A phenylalanine near the end of a short helix sits in the middle of this site, with aliphatic side chains on one side and an acidic loop on the other. It belongs to the target, a putative XRE-family transcriptional regulator from Desulfovibrionaceae, possibly represented here by a single domain.

Target sequence: MNDLQTAFGDHLRFLRKAKNMTQEKLAEKSGLSVQYLGDVERGKANPTIAILEKIGSALEVSLVELFDIEDFQAHSDDLRQFVQEYVIRADSESIRRLYGIIRIISS

The starting binder was a 75-residue miniprotein with an N-terminal loop and two helices: LREEIAKNKEGISSRSLQNFILFTIYQLANVFKEKEEAEEAGDEEAEEAAEAEEEKLEEALDIGVELMKEVKAQQ

This is the structural model for those sequences.
């Protein structure tokens, strides 16, 4: 179980309920199975960008707005681990990309 | 992809954009690991799927960074 996936899933459930939608209704509008959407909400599935686009469209929010999550960055142990795994496997272009992001966020 | 990420620029908060960028980096770390595992297993289909997702995530990340620069420039 991944803390970032769980945090996203909890927020997705919140947004769905705020729109007064059942899992069945959101899955229908997103073109997803009810079981898969449930797995995403429980943090058990790792959706692709294409799936996130479908979910955002169904909720009538942009892809970025799906991530308006309080305390998302507070899962620091997860962050440390994935940064380590990123750096271990990243090529030089991916490392350069990460450095550029750090500069922008820190400025 | 760009349209879906930025279709409401005036409503984009720094928090949501930073979270989106963070999640995209997290997904890239997972994809890098998935590529390595697929390569070790000789699973060419899984390797190709991971590479396709990597390309989409890199595009999404670059778009997110561009938007972050725009948000920072307006502060």
């Amino acid at each position: 179980m991944n803390d970032l996936q769980t945090a996203f899933g909890d927020h997705l459930r919140f947004l769905r309920k705020a729109k007064n939608m059942t899992q069945e209704k959101l899955a229908e509008k997103s073109g997803l199975s009810v079981q898969y959407l449930g797995d995403v909400e429980r943090g058990k599935a790792n959706p692709t960008i294409a799936i996130l686009e479908k979910i955002g469209s169904a909720l009538e929010v942009s892809l970025v707005e799906l991530f308006d999550i309080e305390d998302f960055q507070a899962h620091s142990d997860d962050l440390r681990q994935f940064v380590q795994e990123y750096v271990i496997r990243a090529d030089s272009e991916s490392i350069r990309r990460l450095y550029g992001i750090i500069r922008i966020i820190s400025s | 992809l760009r349209e879906e990420i930025a279709k409401n620029k005036e409503g984009i908060s720094s928090r949501s954009l930073q979270n989106f960028i963070l999640f995209t980096i997290y997904q890239l770390a997972n994809v890098f690991k998935e590529k390595e595992e697929a390569e070790e297993a000789g699973d060419e289909e899984a390797e190709e799927a991971a590479e396709a997702e990597e390309e989409k995530l890199e595009e999404a990340l670059d778009i997110g960074v561009e938007l972050m620069k725009e948000v920072k420039a307006q502060q």

Every structure and outcome below reflects a computer model's view of the interface, and none was measured in a laboratory. Each variant was compared with the parent sequence, the best design up to that point.

## Asparagine at 20

The first variant put asparagine in place of Phe20, which lay in the binder's first helix against the target's Val64 and Phe67. It was predicted to bind far worse than the parent sequence. No reliable docking arrangement emerged, probably because a small polar amide could not cover this hydrophobic patch.

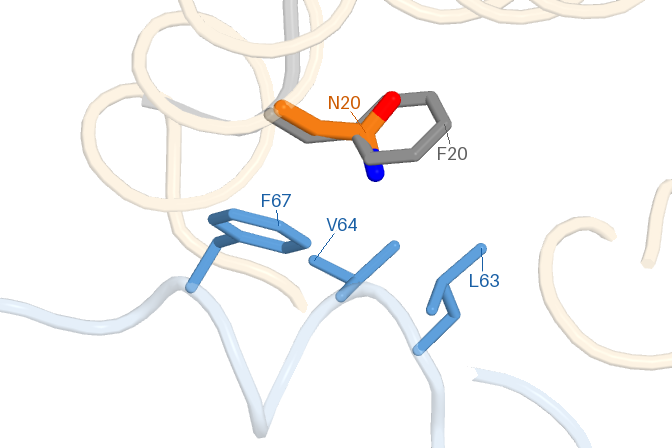
Asparagine (orange) in place of Phe20 (gray), with target Leu63, Val64 and Phe67 (blue). These views use one predicted model apiece and draw its polar contacts as dashes; the discussion ignores those that don't recur across predictions.

## Valine at 19, methionine at 25, asparagine at 27

Valine went in place of Asn19, methionine in place of Ile25 and asparagine in place of Gln27. Asn19 had hydrogen-bonded to the target backbone at Phe67 and Ile69, Ile25 had touched target Phe82, Tyr86 and Ile101, and Gln27 had bonded to target Asn46 and the Pro47 backbone. This binder underperformed the parent sequence in the prediction. Met25 additionally reached target Leu98, but Val19 and Asn27 gave up the backbone bonds, a plausible cost that could not be assigned to either alone.

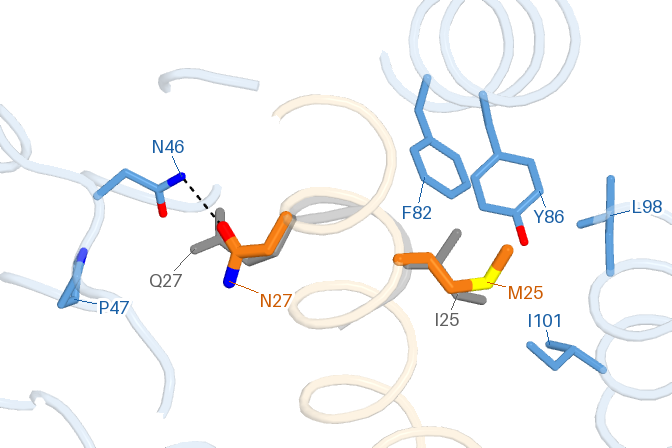
Methionine in place of Ile25 and asparagine in place of Gln27, with target Asn46, Pro47, Phe82, Tyr86, Leu98 and Ile101.

## Glutamate at 19, histidine at 30

Glutamate in place of Asn19, the backbone-bonding residue, was paired with histidine in place of Asn30, which only grazed target Asn46. Binding was expected to decrease. His30 remained peripheral, while Glu19 kept only a contact with target Phe72. A carboxylate cannot donate hydrogen bonds as an amide does, which made position 19 the likelier cause.

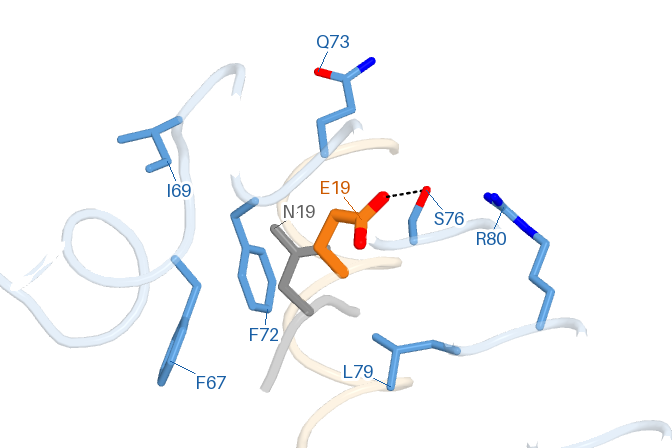
Glutamate in place of Asn19, with target residues including Phe67, Ile69 and Phe72.

## Arginine at 1, leucine at 16

This variant had arginine in place of Leu1, which brushed target Ile49, Glu53 and Leu63, and leucine in place of Ser16, which rested on target Val64 and Asp68. Its predicted binding was far worse, and the model could not place it with confidence. Leucine may have crowded a close approach of the first helix, although the arginine could also have contributed.

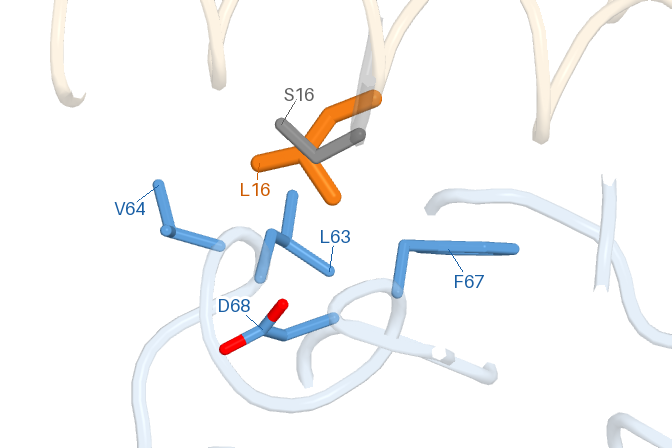
Leucine in place of Ser16, with target Leu63, Val64, Phe67 and Asp68.

## Lysine at 25

Lysine was tried in place of Ile25, whose branched side chain met target Phe82, Tyr86 and Ile101. The variant fell short of the parent sequence in computed binding. Lys25 found no stable contact, and the binder's Leu22 lost target Phe82. This nonpolar surface presumably offered nothing to compensate a charge.

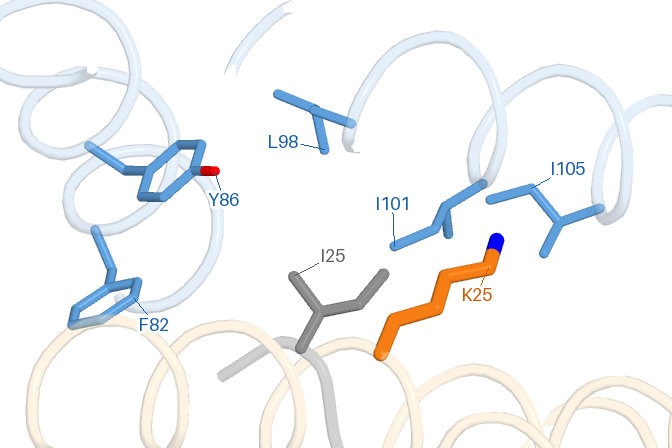
Lysine in place of Ile25, with target Phe82, Tyr86, Leu98, Ile101 and Ile105.

## Aromatic residues at 56, 61 and 69

The binder's second helix received phenylalanine in place of Lys56, tyrosine in place of Leu61 and phenylalanine in place of Lys69. The original residues had, respectively, skimmed target Ala50, lain against Arg97 and Ile101, and touched Ile104. Binding was expected to weaken. Phe56 settled on target Ile49 and Ala50, Tyr61 added a bond to the Leu98 backbone, and Phe69 kept Ile104. However, the binder's Leu22 and Phe23 lost target Phe82 and Phe72, respectively, suggesting that the added bulk disturbed the first helix.

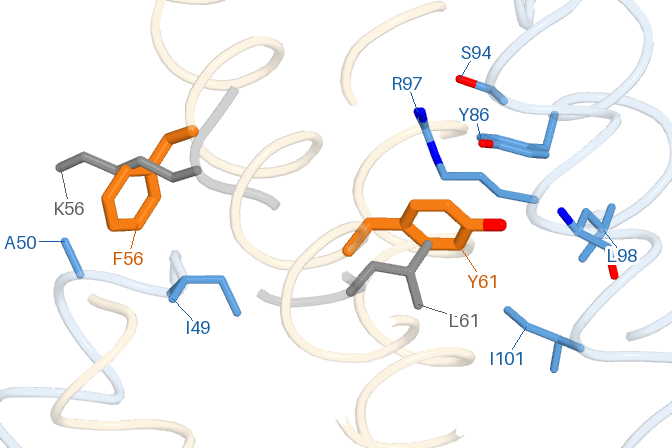
Tyrosine in place of Leu61 and phenylalanine in place of Lys56, with target residues including Ile49, Ala50, Arg97, Leu98 and Ile101.

## Leucine at 53

Leucine went in place of the binder's Glu53, which touched target Thr48 and hydrogen-bonded to the Ile49 backbone. The variant was predicted to bind worse. Leu53 made no lasting contact. Glutamate probably capped an exposed backbone amide at the start of a target helix, which a hydrocarbon cannot do.

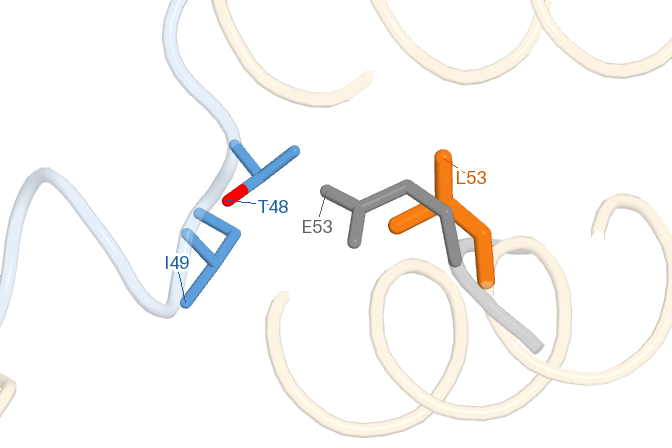
Leucine in place of the binder's Glu53, with target Thr48 and Ile49.

## Alanine at 20

Alanine in place of Phe20 removed the ring that lay on target Val64 and Phe67. This binder badly underperformed the parent sequence in the model, which again found no dependable complex. Since alanine and asparagine fared alike, the loss of a large hydrophobic surface seemed to be the common cause.

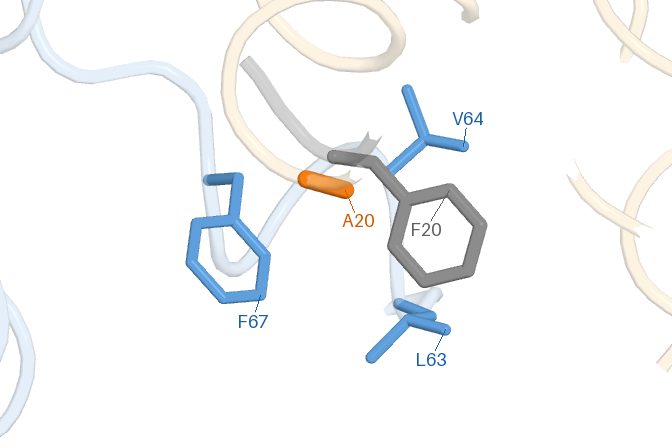
Alanine in place of Phe20, with target Leu63, Val64 and Phe67.

## Alanine at 16

Alanine was introduced in place of Ser16, beside target Val64 and Asp68. Binding was expected to increase, and this variant became the parent sequence. Ala16 touched the same residues, so the contacts did not explain the gain. Alanine favors helices and avoids burying a hydroxyl while staying small, unlike the leucine tried earlier, and these properties may have helped.

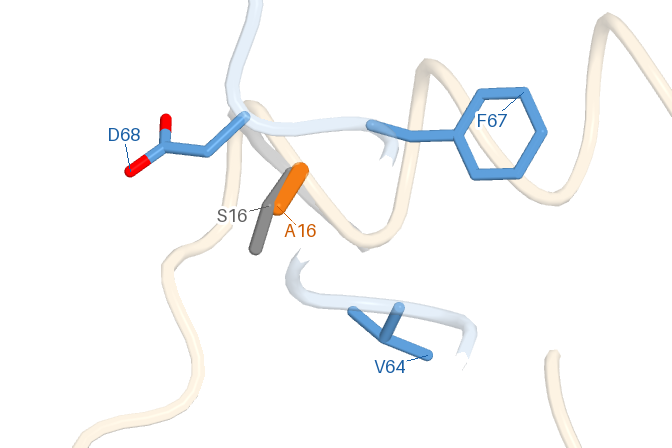
Alanine in place of Ser16, with target Val64, Phe67 and Asp68.

## Tryptophan at 15, arginine at 30

Tryptophan in place of Arg15 accompanied arginine in place of the peripheral Asn30. Arg15 had lain along target Asp68, Ile69 and Glu70, forming a salt bridge with Asp68. Predicted binding was worse. Trp15 bonded to the target's Ile69 backbone and kept Glu70, while Arg30 hardly engaged the target. Losing the charge pair on this acidic loop was the likelier explanation.

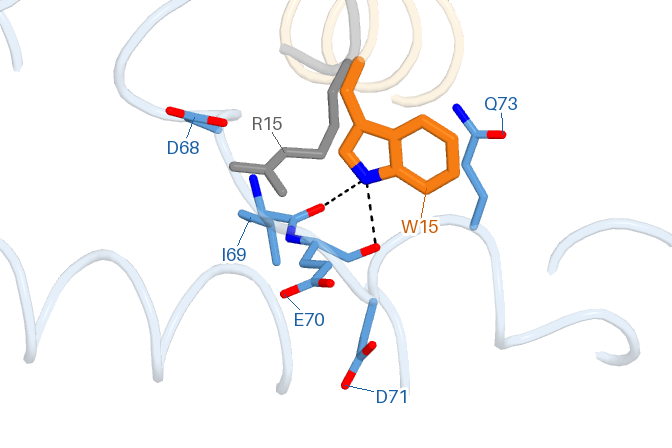
Tryptophan in place of Arg15, with target Asp68, Ile69, Glu70, Asp71 and Gln73.

## Methionine at 57

Methionine was placed where Leu57 had met target Ile49. The variant trailed the parent sequence in modelled binding. Met57 kept that contact, but the binder's Leu22 and Ile25 both lost target Phe82. The longer, more flexible side chain may have shifted how the helices sat.

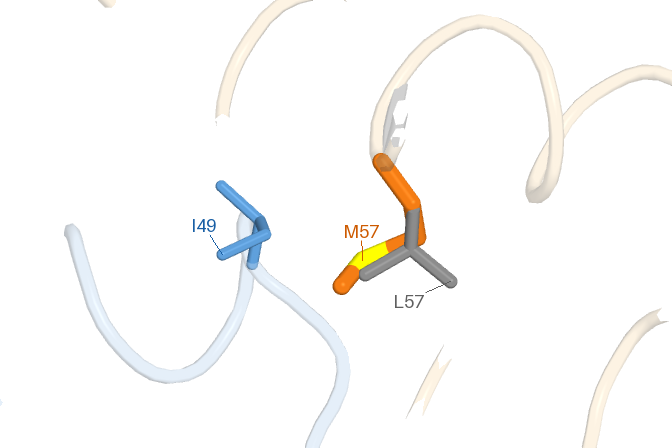
Methionine in place of Leu57, with target Ile49.

## Glutamine at 23

Glutamine went in place of Phe23, which lay against target Phe67 and Phe72. Binding was expected to stay level, and the parent sequence was retained. Gln23 touched both rings, although the binder's Gln27 lost its bond to the target's Pro47 backbone. Reach apparently mattered more here than aromatic character.

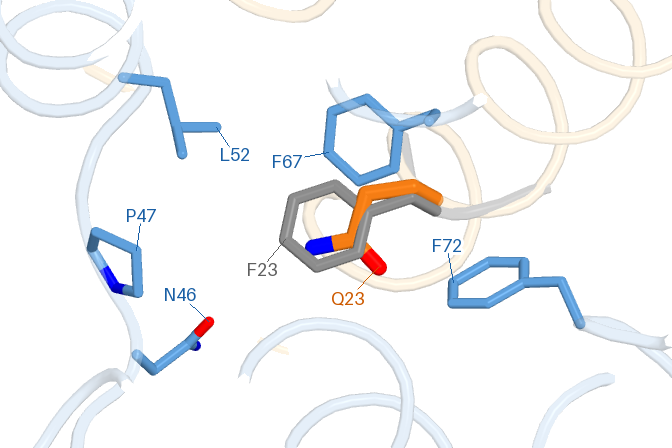
Glutamine in place of Phe23, with target Asn46, Pro47, Leu52, Phe67 and Phe72.

## Threonine at 19

Threonine in place of Asn19 was the only replacement in this variant, at the position bonded to the target's Phe67 and Ile69 backbone. It was predicted to bind far worse. Thr19 still touched target Phe67 and Phe72, but the hydrogen bonds vanished, as they had with valine and glutamate. The length and paired donor and acceptor of asparagine thus seemed specifically suited to this backbone.

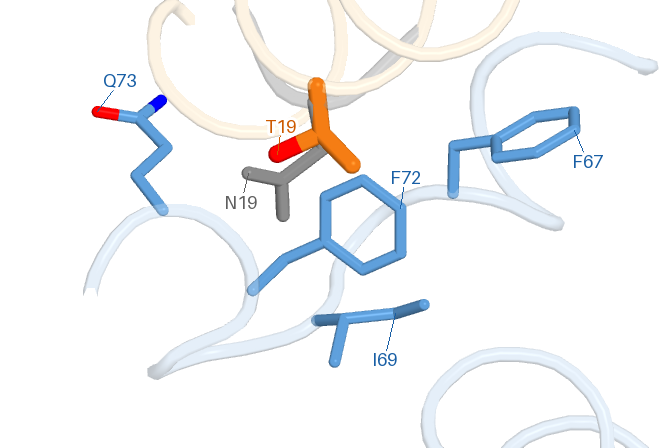
Threonine in place of Asn19, with target Phe67, Ile69, Phe72 and Gln73.

## Serine at 4, asparagine at 58

Serine went in place of Glu4, and asparagine in place of Glu58. In the binder's loop, Glu4 had lain against target Glu53 and paired backbone to backbone with Leu63, while Glu58 by now scarcely reached target Ser94 and Arg97. This binder outperformed the parent sequence in the prediction, and both replacements were carried forward. Ser4 kept the backbone pairing, touched target Leu63 and hydrogen-bonded to target Glu53, while Asn58 rested on Arg97. Exchanging repulsion between carboxylates for a hydrogen bond plausibly helped, though neither replacement was tested alone.

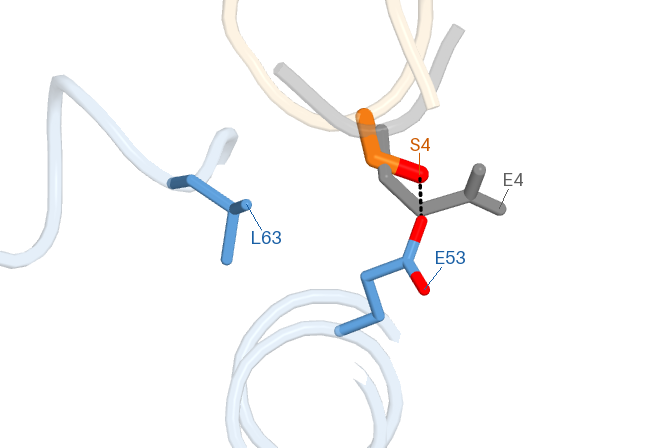
Serine in place of Glu4, with target Glu53 and Leu63.

## Tyrosine at 23

Tyrosine in place of Phe23 added a hydroxyl to the ring facing target Phe67 and Phe72. Binding was expected to remain about equal, so phenylalanine stayed. Tyr23 gained target Leu52 and a bond to the Pro47 backbone, which perhaps only repaid the cost of removing water from the hydroxyl.

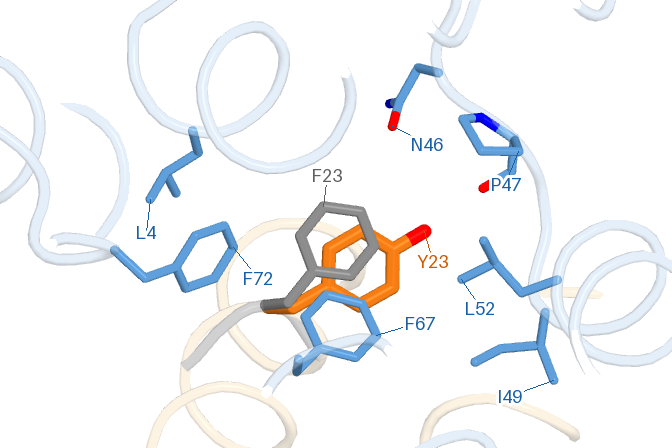
Tyrosine in place of Phe23, with target residues including Pro47, Leu52, Phe67 and Phe72.

## Methionine at 27, glycine at 65, leucine at 68

This variant had methionine in place of Gln27, glycine in place of Val65 and leucine in place of Met68. Gln27 had bonded to target Asn46 and Pro47, Val65 had touched target Ile101, and Met68 had touched target Ile104. Predicted binding was better, and the variant became the parent sequence. Met27 traded the hydrogen bonds for contact with target Ile49 and Leu52, Gly65 made little contact, and Leu68 kept Ile104. The binder's Leu22 also gained target Leu79, and Phe23 gained target Leu4 and Phe8. Fuller hydrophobic burial probably lay behind the improvement, but the credit could not be divided.

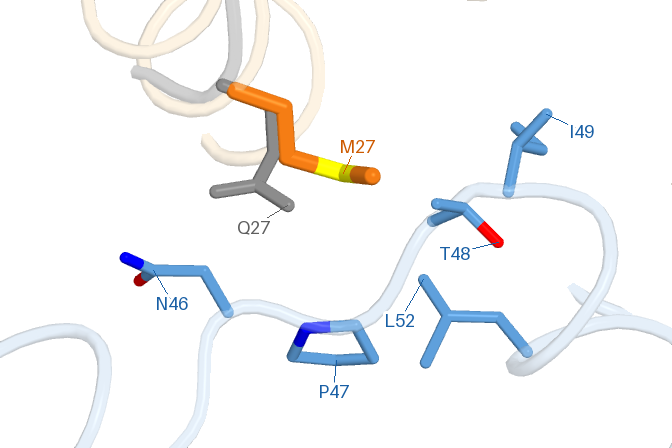
Methionine in place of Gln27, with target Asn46, Pro47, Thr48, Ile49 and Leu52.

## Glutamine at 4, asparagine at 28, methionine at 29

Glutamine went in place of Ser4, asparagine in place of Leu28 and methionine in place of Ala29. Ser4 had bonded to target Glu53, Leu28 had touched target Tyr86, and Ala29 had touched target Glu85 and Tyr86. Computed binding fell far below that of the parent sequence. Gln4 lost the bond to Glu53 and Asn28 nearly left Tyr86, although Met29 additionally reached target Phe82 and Arg89. The losses may have outweighed the gains, or methionine may have been too bulky.

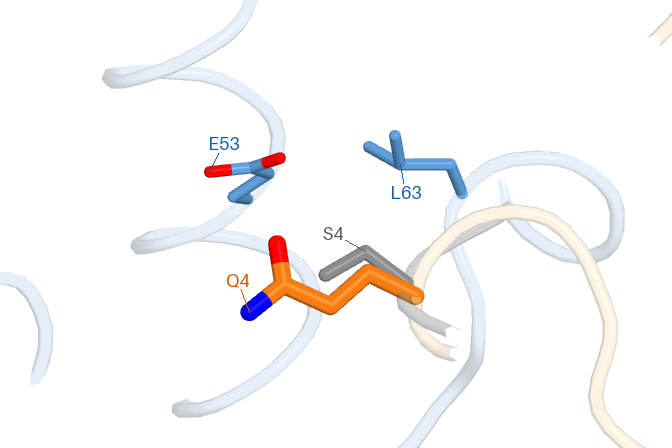
Glutamine in place of Ser4, with target Glu53 and Leu63.

## What the predictions favored

The best design carried Ser4, Ala16, Met27, Asn58, Gly65 and Leu68. It had a confidently modelled interface and was predicted to bind far better than the starting binder.

Final sequence: LRESIAKNKEGISSRALQNFILFTIYMLANVFKEKEEAEEAGDEEAEEAAEAEEEKLNEALDIGGELLKEVKAQQ

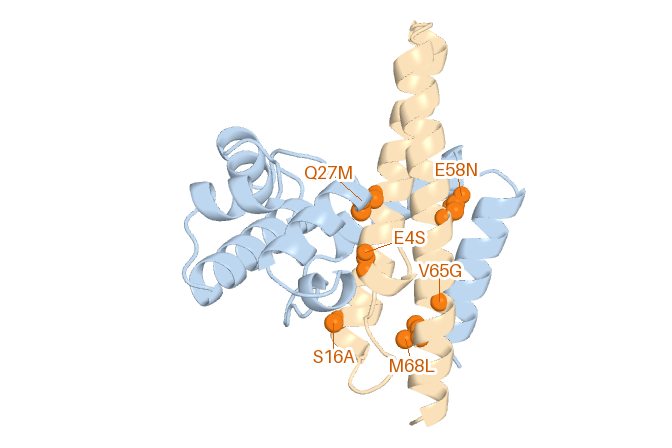
The final complex, with the target pale blue, the binder pale orange and side chains that differ from the start as orange spheres.

The predictions favored a binder anchored around the target's Phe67. That meant a large hydrophobic ring at binder position 20, asparagine at 19 to bond with the target backbone, and a small alanine at 16. Arginine at 15 appeared to suit target Asp68, while position 23 accepted phenylalanine, tyrosine or glutamine.

Farther out, they favored nonpolar binder residues at 25 and probably 28 against the target's Tyr86 surface, leucine at 57 against Ile49, and glutamate at 53 for the Ile49 backbone. Serine at 4 and methionine at 27 belonged to improved variants, though only alongside other replacements.

The changes to avoid, by these predictions, were shrinking Phe20, replacing Asn19, putting a charge at 25 and loading the second helix with aromatic residues. New contacts at a replaced position were no guarantee of better computed binding when the surrounding interface lost others.